Researcher: The target is the uncharacterized 12.7 kDa protein in the lys 3' region of Haemophilus phage HP1: MEKLYLDLLITGEDITLDSGNQPLICDNRISIAQDIKHAILESGLATQLIAERSRILRRDIILQMVLLVEEDVRLIPGTVSISEERLGQLFITAETYEFGRLDELELRLNE

The starting binder is an antibody Fv: VH: QVQLVQSGAEVKKPGSSVKVSCKASGGIFITKPFHWVRQAPGQGLEWIGRIFPISDFTNYNQKFKGRATITADKSTSTAYMELSSLRSEDTAVYYCARELGRRVRALAYWGQGTLVTVSS VL: QIQLTQSPSSLSASVGDRVTITCSASSSVNLSYWYQQKPGKAPKAWIYYTSNLQSGVPSRFSGSGSGTDYTLTISSLQPEDFATYYCQQYNYSSVTFGGGTKVEIK

Backbone model:
Amino acid sequence: MEKLYLDLLITGEDITLDSGNQPLICDNRISIAQDIKHAILESGLATQLIAERSRILRRDIILQMVLLVEEDVRLIPGTVSISEERLGQLFITAETYEFGRLDELELRLNE
Amino acid sequence: QVQLVQSGAEVKKPGSSVKVSCKASGGIFITKPFHWVRQAPGQGLEWIGRIFPISDFTNYNQKFKGRATITADKSTSTAYMELSSLRSEDTAVYYCARELGRRVRALAYWGQGTLVTVSS
Amino acid sequence: QIQLTQSPSSLSASVGDRVTITCSASSSVNLSYWYQQKPGKAPKAWIYYTSNLQSGVPSRFSGSGSGTDYTLTISSLQPEDFATYYCQQYNYSSVTFGGGTKVEIK
Repeated sequence: MEKLYLDLLITGEDITLDSGNQPLICDNRISIAQDIKHAILESGLATQLIAERSRILRRDIILQMVLLVEEDVRLIPGTVSISEERLGQLFITAETYEFGRLDELELRLNE
Repeated sequence: QVQLVQSGAEVKKPGSSVKVSCKASGGIFITKPFHWVRQAPGQGLEWIGRIFPISDFTNYNQKFKGRATITADKSTSTAYMELSSLRSEDTAVYYCARELGRRVRALAYWGQGTLVTVSS
Repeated sequence: QIQLTQSPSSLSASVGDRVTITCSASSSVNLSYWYQQKPGKAPKAWIYYTSNLQSGVPSRFSGSGSGTDYTLTISSLQPEDFATYYCQQYNYSSVTFGGGTKVEIK
């Protein structure tokens, strides 16, 4: 799990580490969504969630993920929602000031 | 605006431990990592490790794994690096540093440095 | 763990000279970062994402590269450019610095 997480952060096959194609020139719904996934994975919160079996403590970790994501100034405060439909399957929604509502993001932690 | 202020210089004997602090102000403490980097006299920069305060998740340079411990205190917005079993080659200036932002991961914010001298 | 080799380790040049510093990685990386450090001071972020200048960095500085090989170039060296320059890269969740290149003005 930790190696897969690190591989995703470094290789960028599914998630680009601030991409070599100059992400600063592409600020849209897709790049914002990728930045959200990167933030969650790099922070170690995903690793904590996978290791946690208490439903109460898992909800606390998910709330910490919301706090992390809401620091993105491109997102409208209070619009970030993260839910876990089943173990290790997260769905993320948020609204942006400039690009409208993001499509629902799926983050699978057990693959 | 973002400021990192480190604890003062220390003189230590071989075999002892040192704990250096780094207090952050003017920015968001819990969501961005703190990095620790050292520089021995006349030598280059050497990364020790980092911590994400929101999760206490740490990563270490393998060279220091087992001797270095990086922690964070959210209530005081302070990161710490403790190095144990000190040797003379651990004499160095120790810096804390933070990344500019999520999209730009350059270490743009640096503390003033803390000189740790290990001598018998 | 990735190894970074900077070359040269030091150089002396005259004001106005074109200076090139290289950084070679032991395995392919996507991006590089550069830092300037003057004696007695903390490093300053200088170039990020291989070629982007940090705010306040003069336009005589440039960066380029891909794969394992990256460069920092000063097109016309000025007296305030004497410093040590470090390349840096991320390798998984770790950070590696190059050995540094000390630039001295004649």

How does it sit?

Modeller: All structures and binding outcomes here are computed, not measured. Numbering is sequential along each chain; H: and L: mark the binder's heavy and light chains, and target residues have no prefix.

H:R50 and H:R105 form salt bridges to helical E42. In CDR-H2, H:F52, H:I54, H:S55 and H:F57 cover the stretch from E42 to L45. H:I28 and H:T31 meet E71, H:R102 rests on A39, and H:R103 pairs with D27 near the like-charged R74. L:Y49 touches P23, and L:Y92 lies against L6 and I10.

Researcher: Does H:T31L/H:I54W retain less affinity than the start?

Modeller: Yes, it is predicted to retain less. Leucine cannot keep threonine's hydrogen bond to E71, and tryptophan may crowd L45 and Q64, but the mutant has no reliable pose to confirm either explanation.

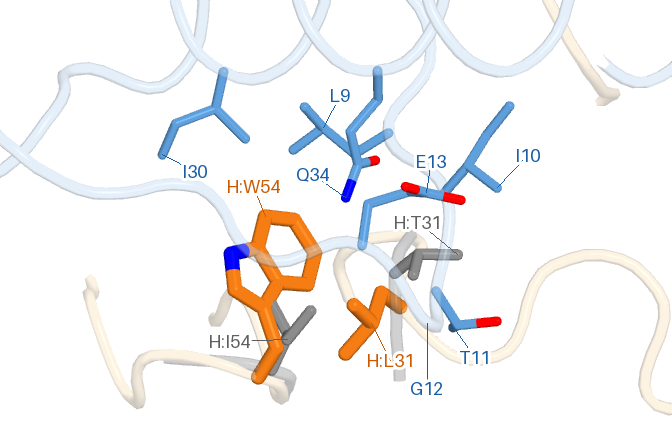
H:T31L/H:I54W near target L9 to E13, old binder overlaid on the new pose, with old side chains gray, new ones orange and target residues blue. Here and below, any dashes link polar atoms that lie close in one sampled model; some don't hold up in repeat predictions, and the text doesn't count them.

Researcher: Does binding rise after H:K32R/H:R103K/L:Y92F?

Modeller: No, predicted binding stays about flat, so the start remains the running best. Each edit preserves a charge or an aromatic ring, but the new contacts are uncertain.

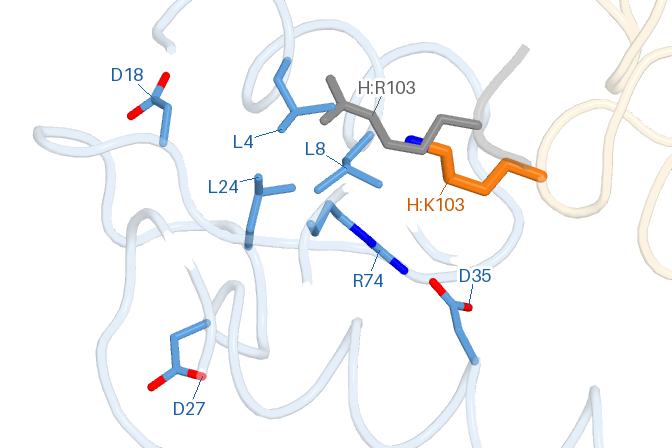
H:R103K with target residues including D27, D35 and R74.

Researcher: Is it correct that H:F52W/H:R103K/L:Y92F outperforms the running best?

Modeller: Correct; it is predicted to bind far better and becomes the running best. H:W52 keeps phenylalanine's contacts with E42 and S43, reaches L68 and hydrogen-bonds to the E42 backbone. H:K103 still pairs with D27, while L:F92 moves to E2 and Y5. As the pose shifts, H:K32 meets E71, which loses its packing with H:I28 and its hydrogen bond with H:T31. The previous mutant shares the other two edits, so the larger, hydrogen-donating indole is the likeliest cause, though it is not isolated.

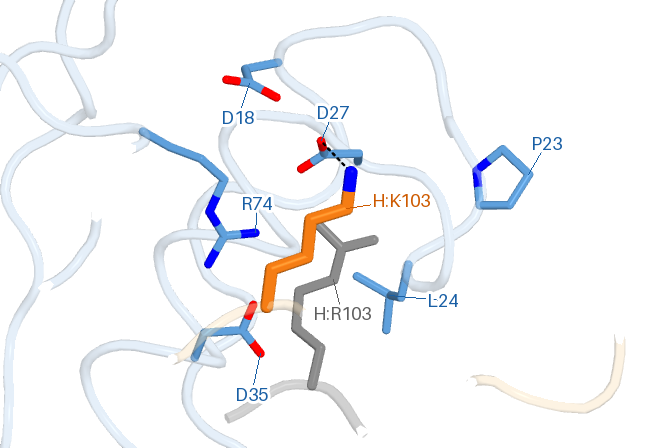
H:R103K with target residues including P23, D27 and R74.

Researcher: Does H:W52N/H:R105N retain less affinity?

Modeller: Yes, far less is predicted. Its placement is unclear, but asparagines supply neither the indole surface nor the positive charge that engage E42.

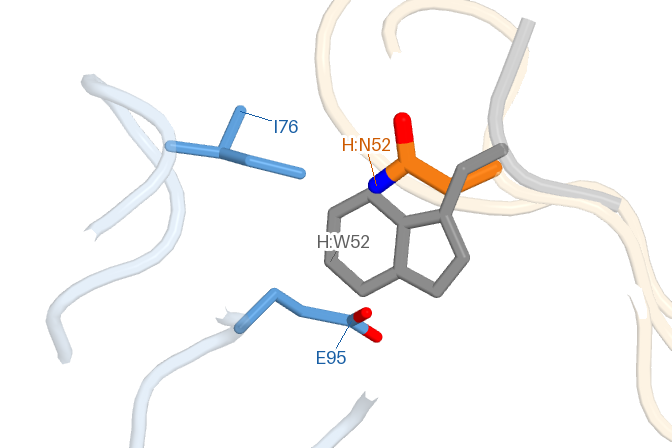
H:W52N with target I76 and E95, old binder overlaid.

Researcher: Does binding rise after H:I28T/H:K32R?

Modeller: Yes, computed binding rises, and both edits carry forward. H:T28 hydrogen-bonds to E71, which isoleucine only grazes, and H:R32 keeps lysine's salt bridge there. H:T31 regains its E71 bond, and L:F92 shifts onto L41 and E42. Surrounding the E71 carboxylate with donors plausibly helps.

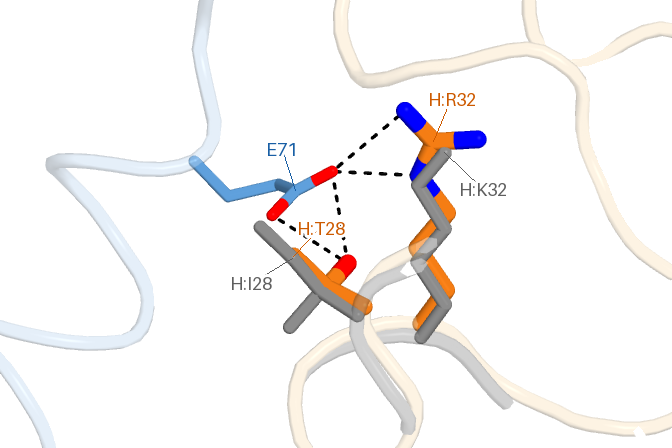
H:I28T/H:K32R with target E71.

Researcher: Does L:V29I/L:N91S outperform the running best?

Modeller: No, it is predicted to underperform. Neither original residue holds the target steadily; L:I29 now brushes L17, and L:S91 brushes E42. These contacts don't explain the loss.

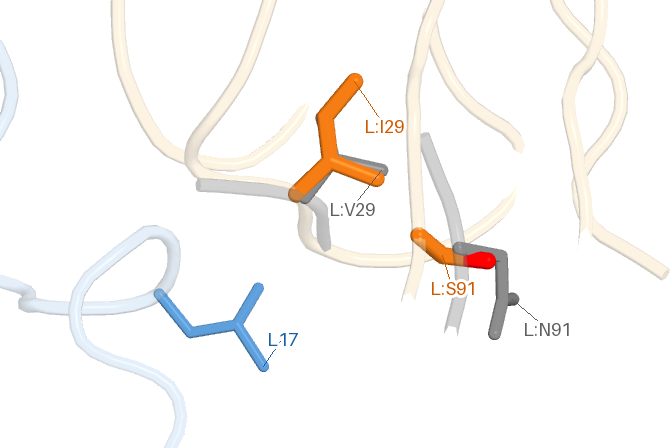
L:V29I/L:N91S with target L17, old binder overlaid.

Researcher: Does L:S32I/L:N91S retain less affinity?

Modeller: No, expected affinity is about the same, and the edits are dropped. L:32 still has no steady partner, while L:S91 skims Y5 and E42. New H:I54 packing against L67 and L68 may offset losing H:T31's bond to E71.

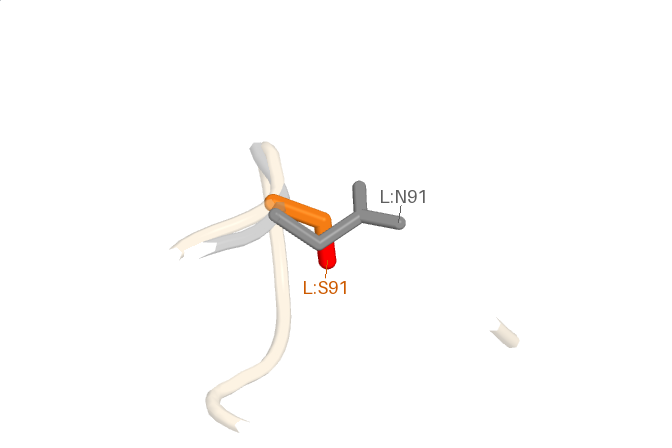
L:N91S, old binder overlaid, with no target residue close enough to draw.

Researcher: Does binding rise after H:W52T/H:R102Y?

Modeller: No, it falls steeply in the prediction, with no dependable pose. The mutant removes both the indole at E42 and the arginine that touches A39 and D72 and bonds to the L68 backbone. Either loss could matter.

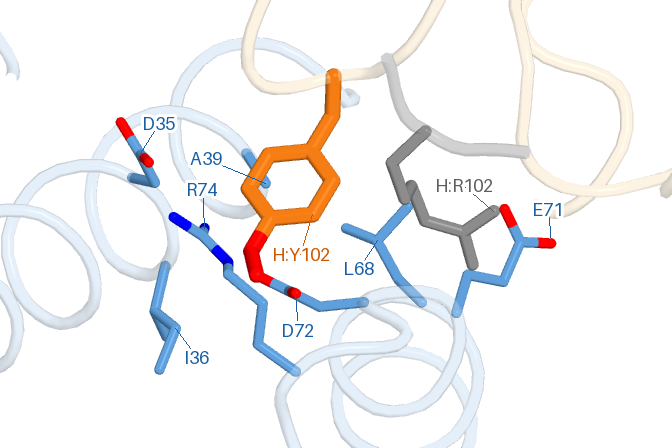
H:R102Y with target residues including A39, L68 and D72.

Researcher: Is it correct that H:F57N/H:K103R/L:F92Y outperforms the running best?

Modeller: No, modelled binding is on par, so the running best stays. H:N57 keeps the ring's contacts with S43 and G44 and adds a bond to the E42 backbone. H:R103 touches D27 as well as R74, and L:Y92 trades L41 and E42 for E2 and Y5. A looser hold on E71 may cancel any gains.

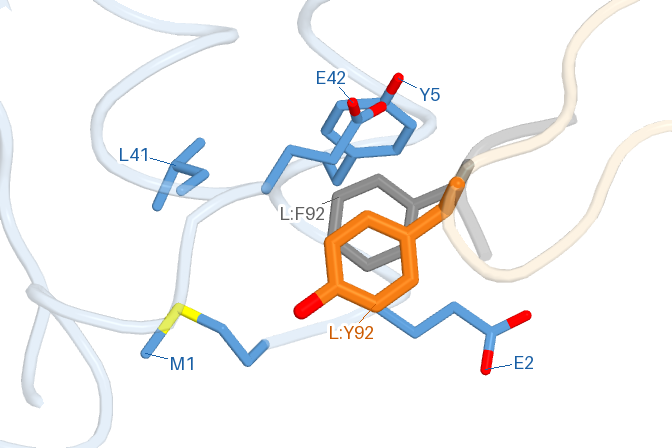
L:F92Y with target E2, Y5, L41 and E42, old binder overlaid.

Researcher: Does H:W52L/H:N59K retain less affinity?

Modeller: Yes, much less is expected. Of tryptophan's contacts, leucine keeps only S43, and H:R50 loses its salt bridge to E42. H:K59, at a previously unengaged position, merely grazes E2. The weakened network around E42 is the probable cause.

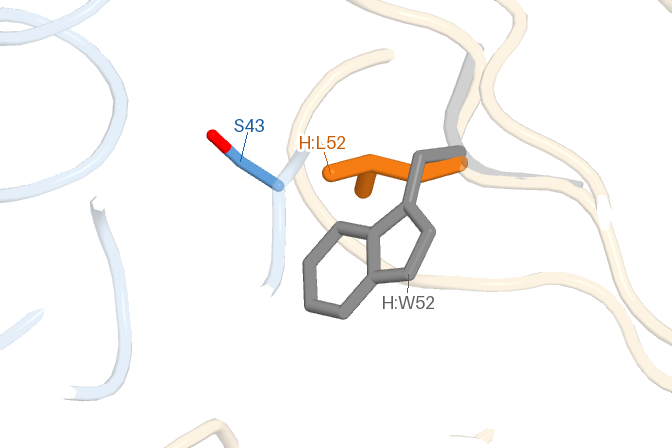
H:W52L with target S43, old binder overlaid.

Researcher: Does binding rise after H:R102I/H:K103R?

Modeller: No, predicted binding falls. H:I102 still touches A39 and D72 but loses the L68 backbone bond and the positive charge suited to this acidic patch. H:R103 gains a salt bridge to D27, though nearby R74 may repel it.

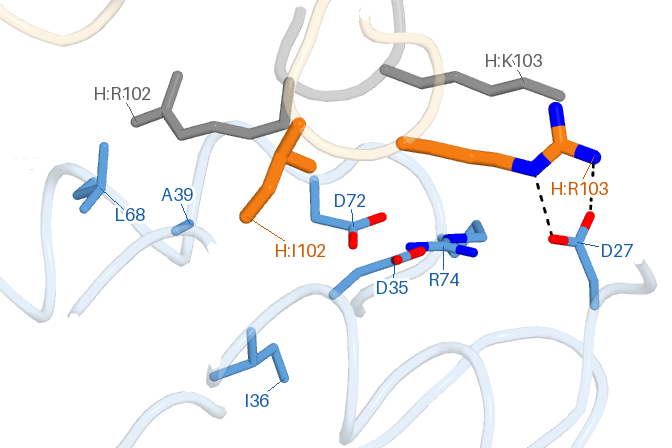
H:R102I/H:K103R with target residues including D27, A39, D72 and R74.

Researcher: Does H:F57L/H:R102Y outperform the running best?

Modeller: No, it is predicted to underperform by a wide margin. H:Y102 keeps arginine's contacts, including the L68 bond, and adds V69 and E71, but it is uncharged. H:L57 keeps G44 and loses S43, while H:W52 slips off L68. Extra packing apparently cannot make up for these losses.

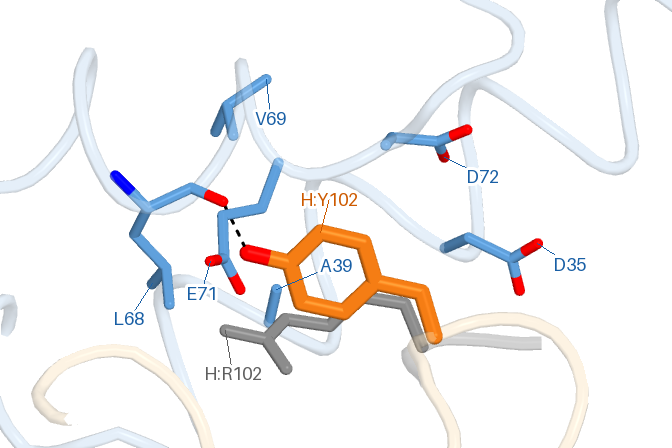
H:R102Y with target A39, L68, E71 and D72, old binder overlaid.

Researcher: Does H:R50Y/H:S55Q retain less affinity?

Modeller: Yes, computed affinity is far lower. Tyrosine cannot form the E42 salt bridge, and glutamine may be too long for serine's bond to the S43 backbone. The mutant's pose is unresolved, so this is inference.

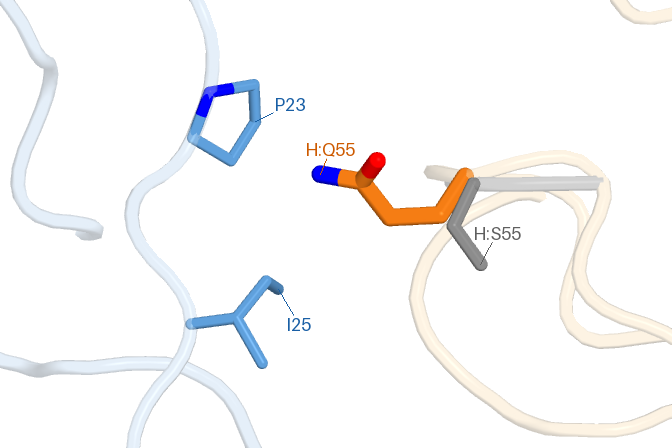
H:S55Q with target P23 and I25, old binder overlaid.

Researcher: Does binding rise after H:W52S/L:F92R?

Modeller: No, it is predicted to fall sharply. No trustworthy pose emerges, but the edits remove aromatic rings that touch E42, and arginine probably suits hydrophobic L41 poorly.

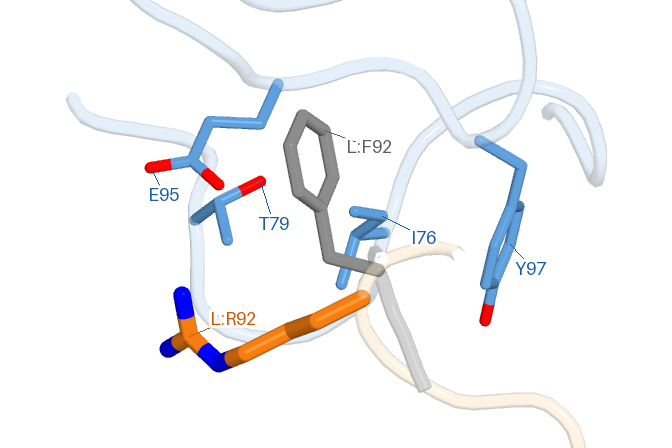
L:F92R with target I76, T79, E95 and Y97, old binder overlaid.

Researcher: Is it correct that H:W52Y/H:R105V outperforms the running best?

Modeller: No, modelled binding is far worse, and the pose is uncertain. Valine removes a salt bridge to E42, so whether tyrosine alone could replace tryptophan remains open.

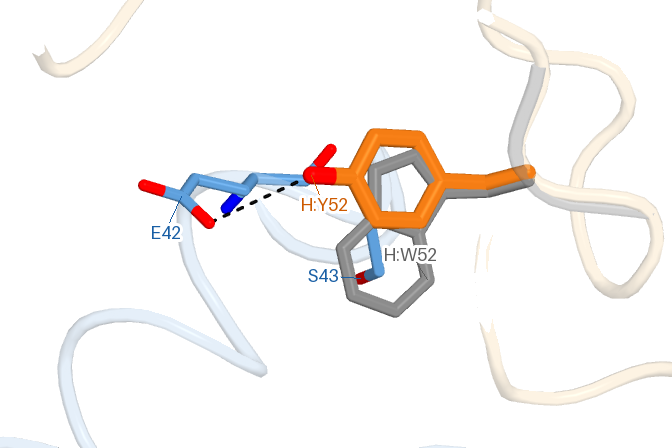
H:W52Y with target E42 and S43, old binder overlaid.

Researcher: Does H:R102L/H:K103R/L:F92I retain less affinity?

Modeller: Yes, it is expected to retain less. H:L102 keeps A39 and D72 without the L68 bond, and H:R103 pairs with D27 close to R74. L:I92 leaves L41 and E42 for L6, L9 and I10. Losing the charge at H:102 may again contribute.

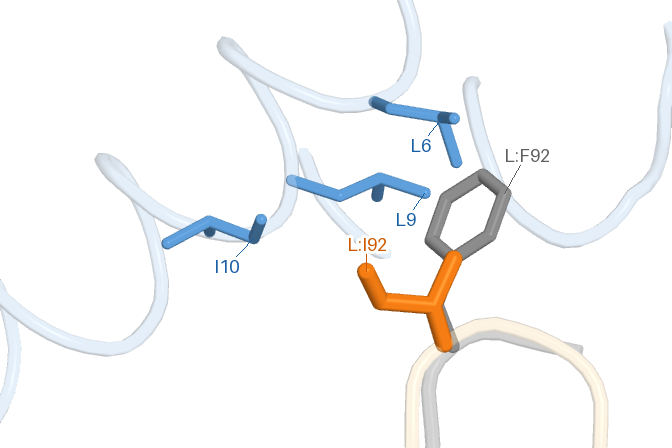
L:F92I with target L6, L9 and I10, old binder overlaid.

Researcher: Does binding rise after H:F57N/H:R102I?

Modeller: No, computed binding falls. H:N57 again adds a bond to the E42 backbone, while H:I102 gains D35 and E71 but loses the L68 bond. Since H:F57N also appears in a neutral mutant, suspicion rests on the missing arginine.

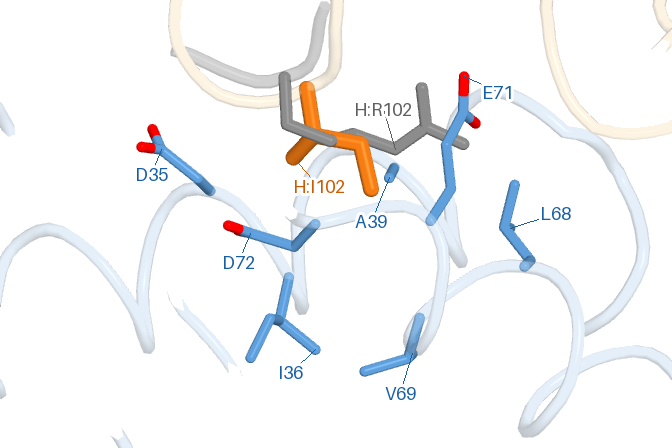
H:R102I with target D35, A39, E71 and D72, old binder overlaid.

Researcher: Does L:N91S/L:S93D outperform the running best?

Modeller: Yes, it is predicted to bind better, and both edits are kept. Neither original residue has a steady contact; L:S91 only brushes Y5 and E42, and L:D93 stays unengaged. The pose shifts, bringing L:N30 onto L9 and L:Y49 onto I25, but also taking L:F92 off E42 and putting acidic H:E99 near it. The benefit may be indirect; the contacts don't settle it.

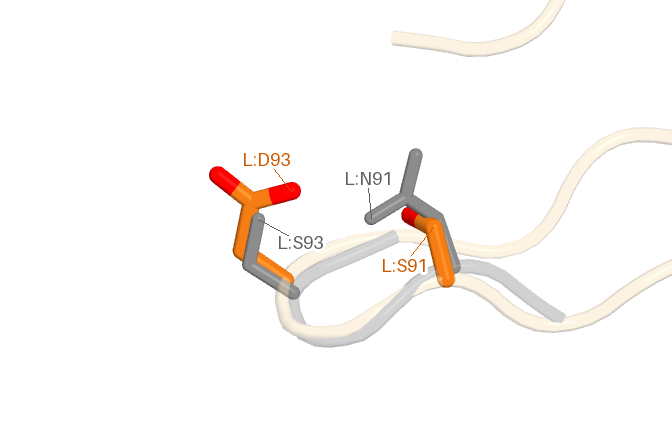
L:N91S/L:S93D, old binder overlaid, with no target residue close enough to draw.

Researcher: Which design is best overall?

Modeller: That last mutant, carrying H:I28T/H:K32R/H:F52W/H:R103K/L:N91S/L:Y92F/L:S93D. It is predicted to bind far better than the start, with a confidently modelled interface: VH: QVQLVQSGAEVKKPGSSVKVSCKASGGTFITRPFHWVRQAPGQGLEWIGRIWPISDFTNYNQKFKGRATITADKSTSTAYMELSSLRSEDTAVYYCARELGRKVRALAYWGQGTLVTVSS VL: QIQLTQSPSSLSASVGDRVTITCSASSSVNLSYWYQQKPGKAPKAWIYYTSNLQSGVPSRFSGSGSGTDYTLTISSLQPEDFATYYCQQYSFDSVTFGGGTKVEIK

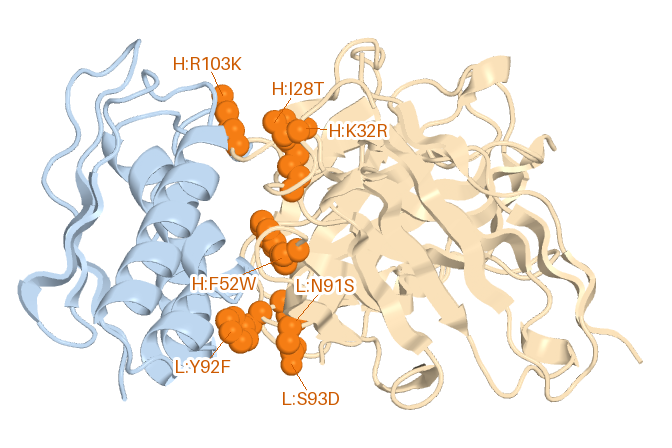
The final complex, target pale blue and binder pale orange, with side chains that differ from the start as orange spheres.

Researcher: What does this target want from a binder?

Modeller: The predictions favor positive charges and hydrogen-bond donors around its acidic helical residues: H:R50 and H:R105 at E42, H:T28, H:T31 and H:R32 at E71, and H:R102 beside E71 and the adjoining D72. They favor tryptophan at H:52, spanning the E42 backbone and L68, with compact H:I54 and H:S55 alongside. H:57, H:103 and L:92 appear more tolerant, accepting phenylalanine or asparagine, lysine or arginine, and phenylalanine or tyrosine, respectively.

Because the edits come in groups, individual roles remain inferences. Still, the predictions argue against replacing H:W52, removing either salt bridge to E42, or trading H:R102 for uncharged bulk.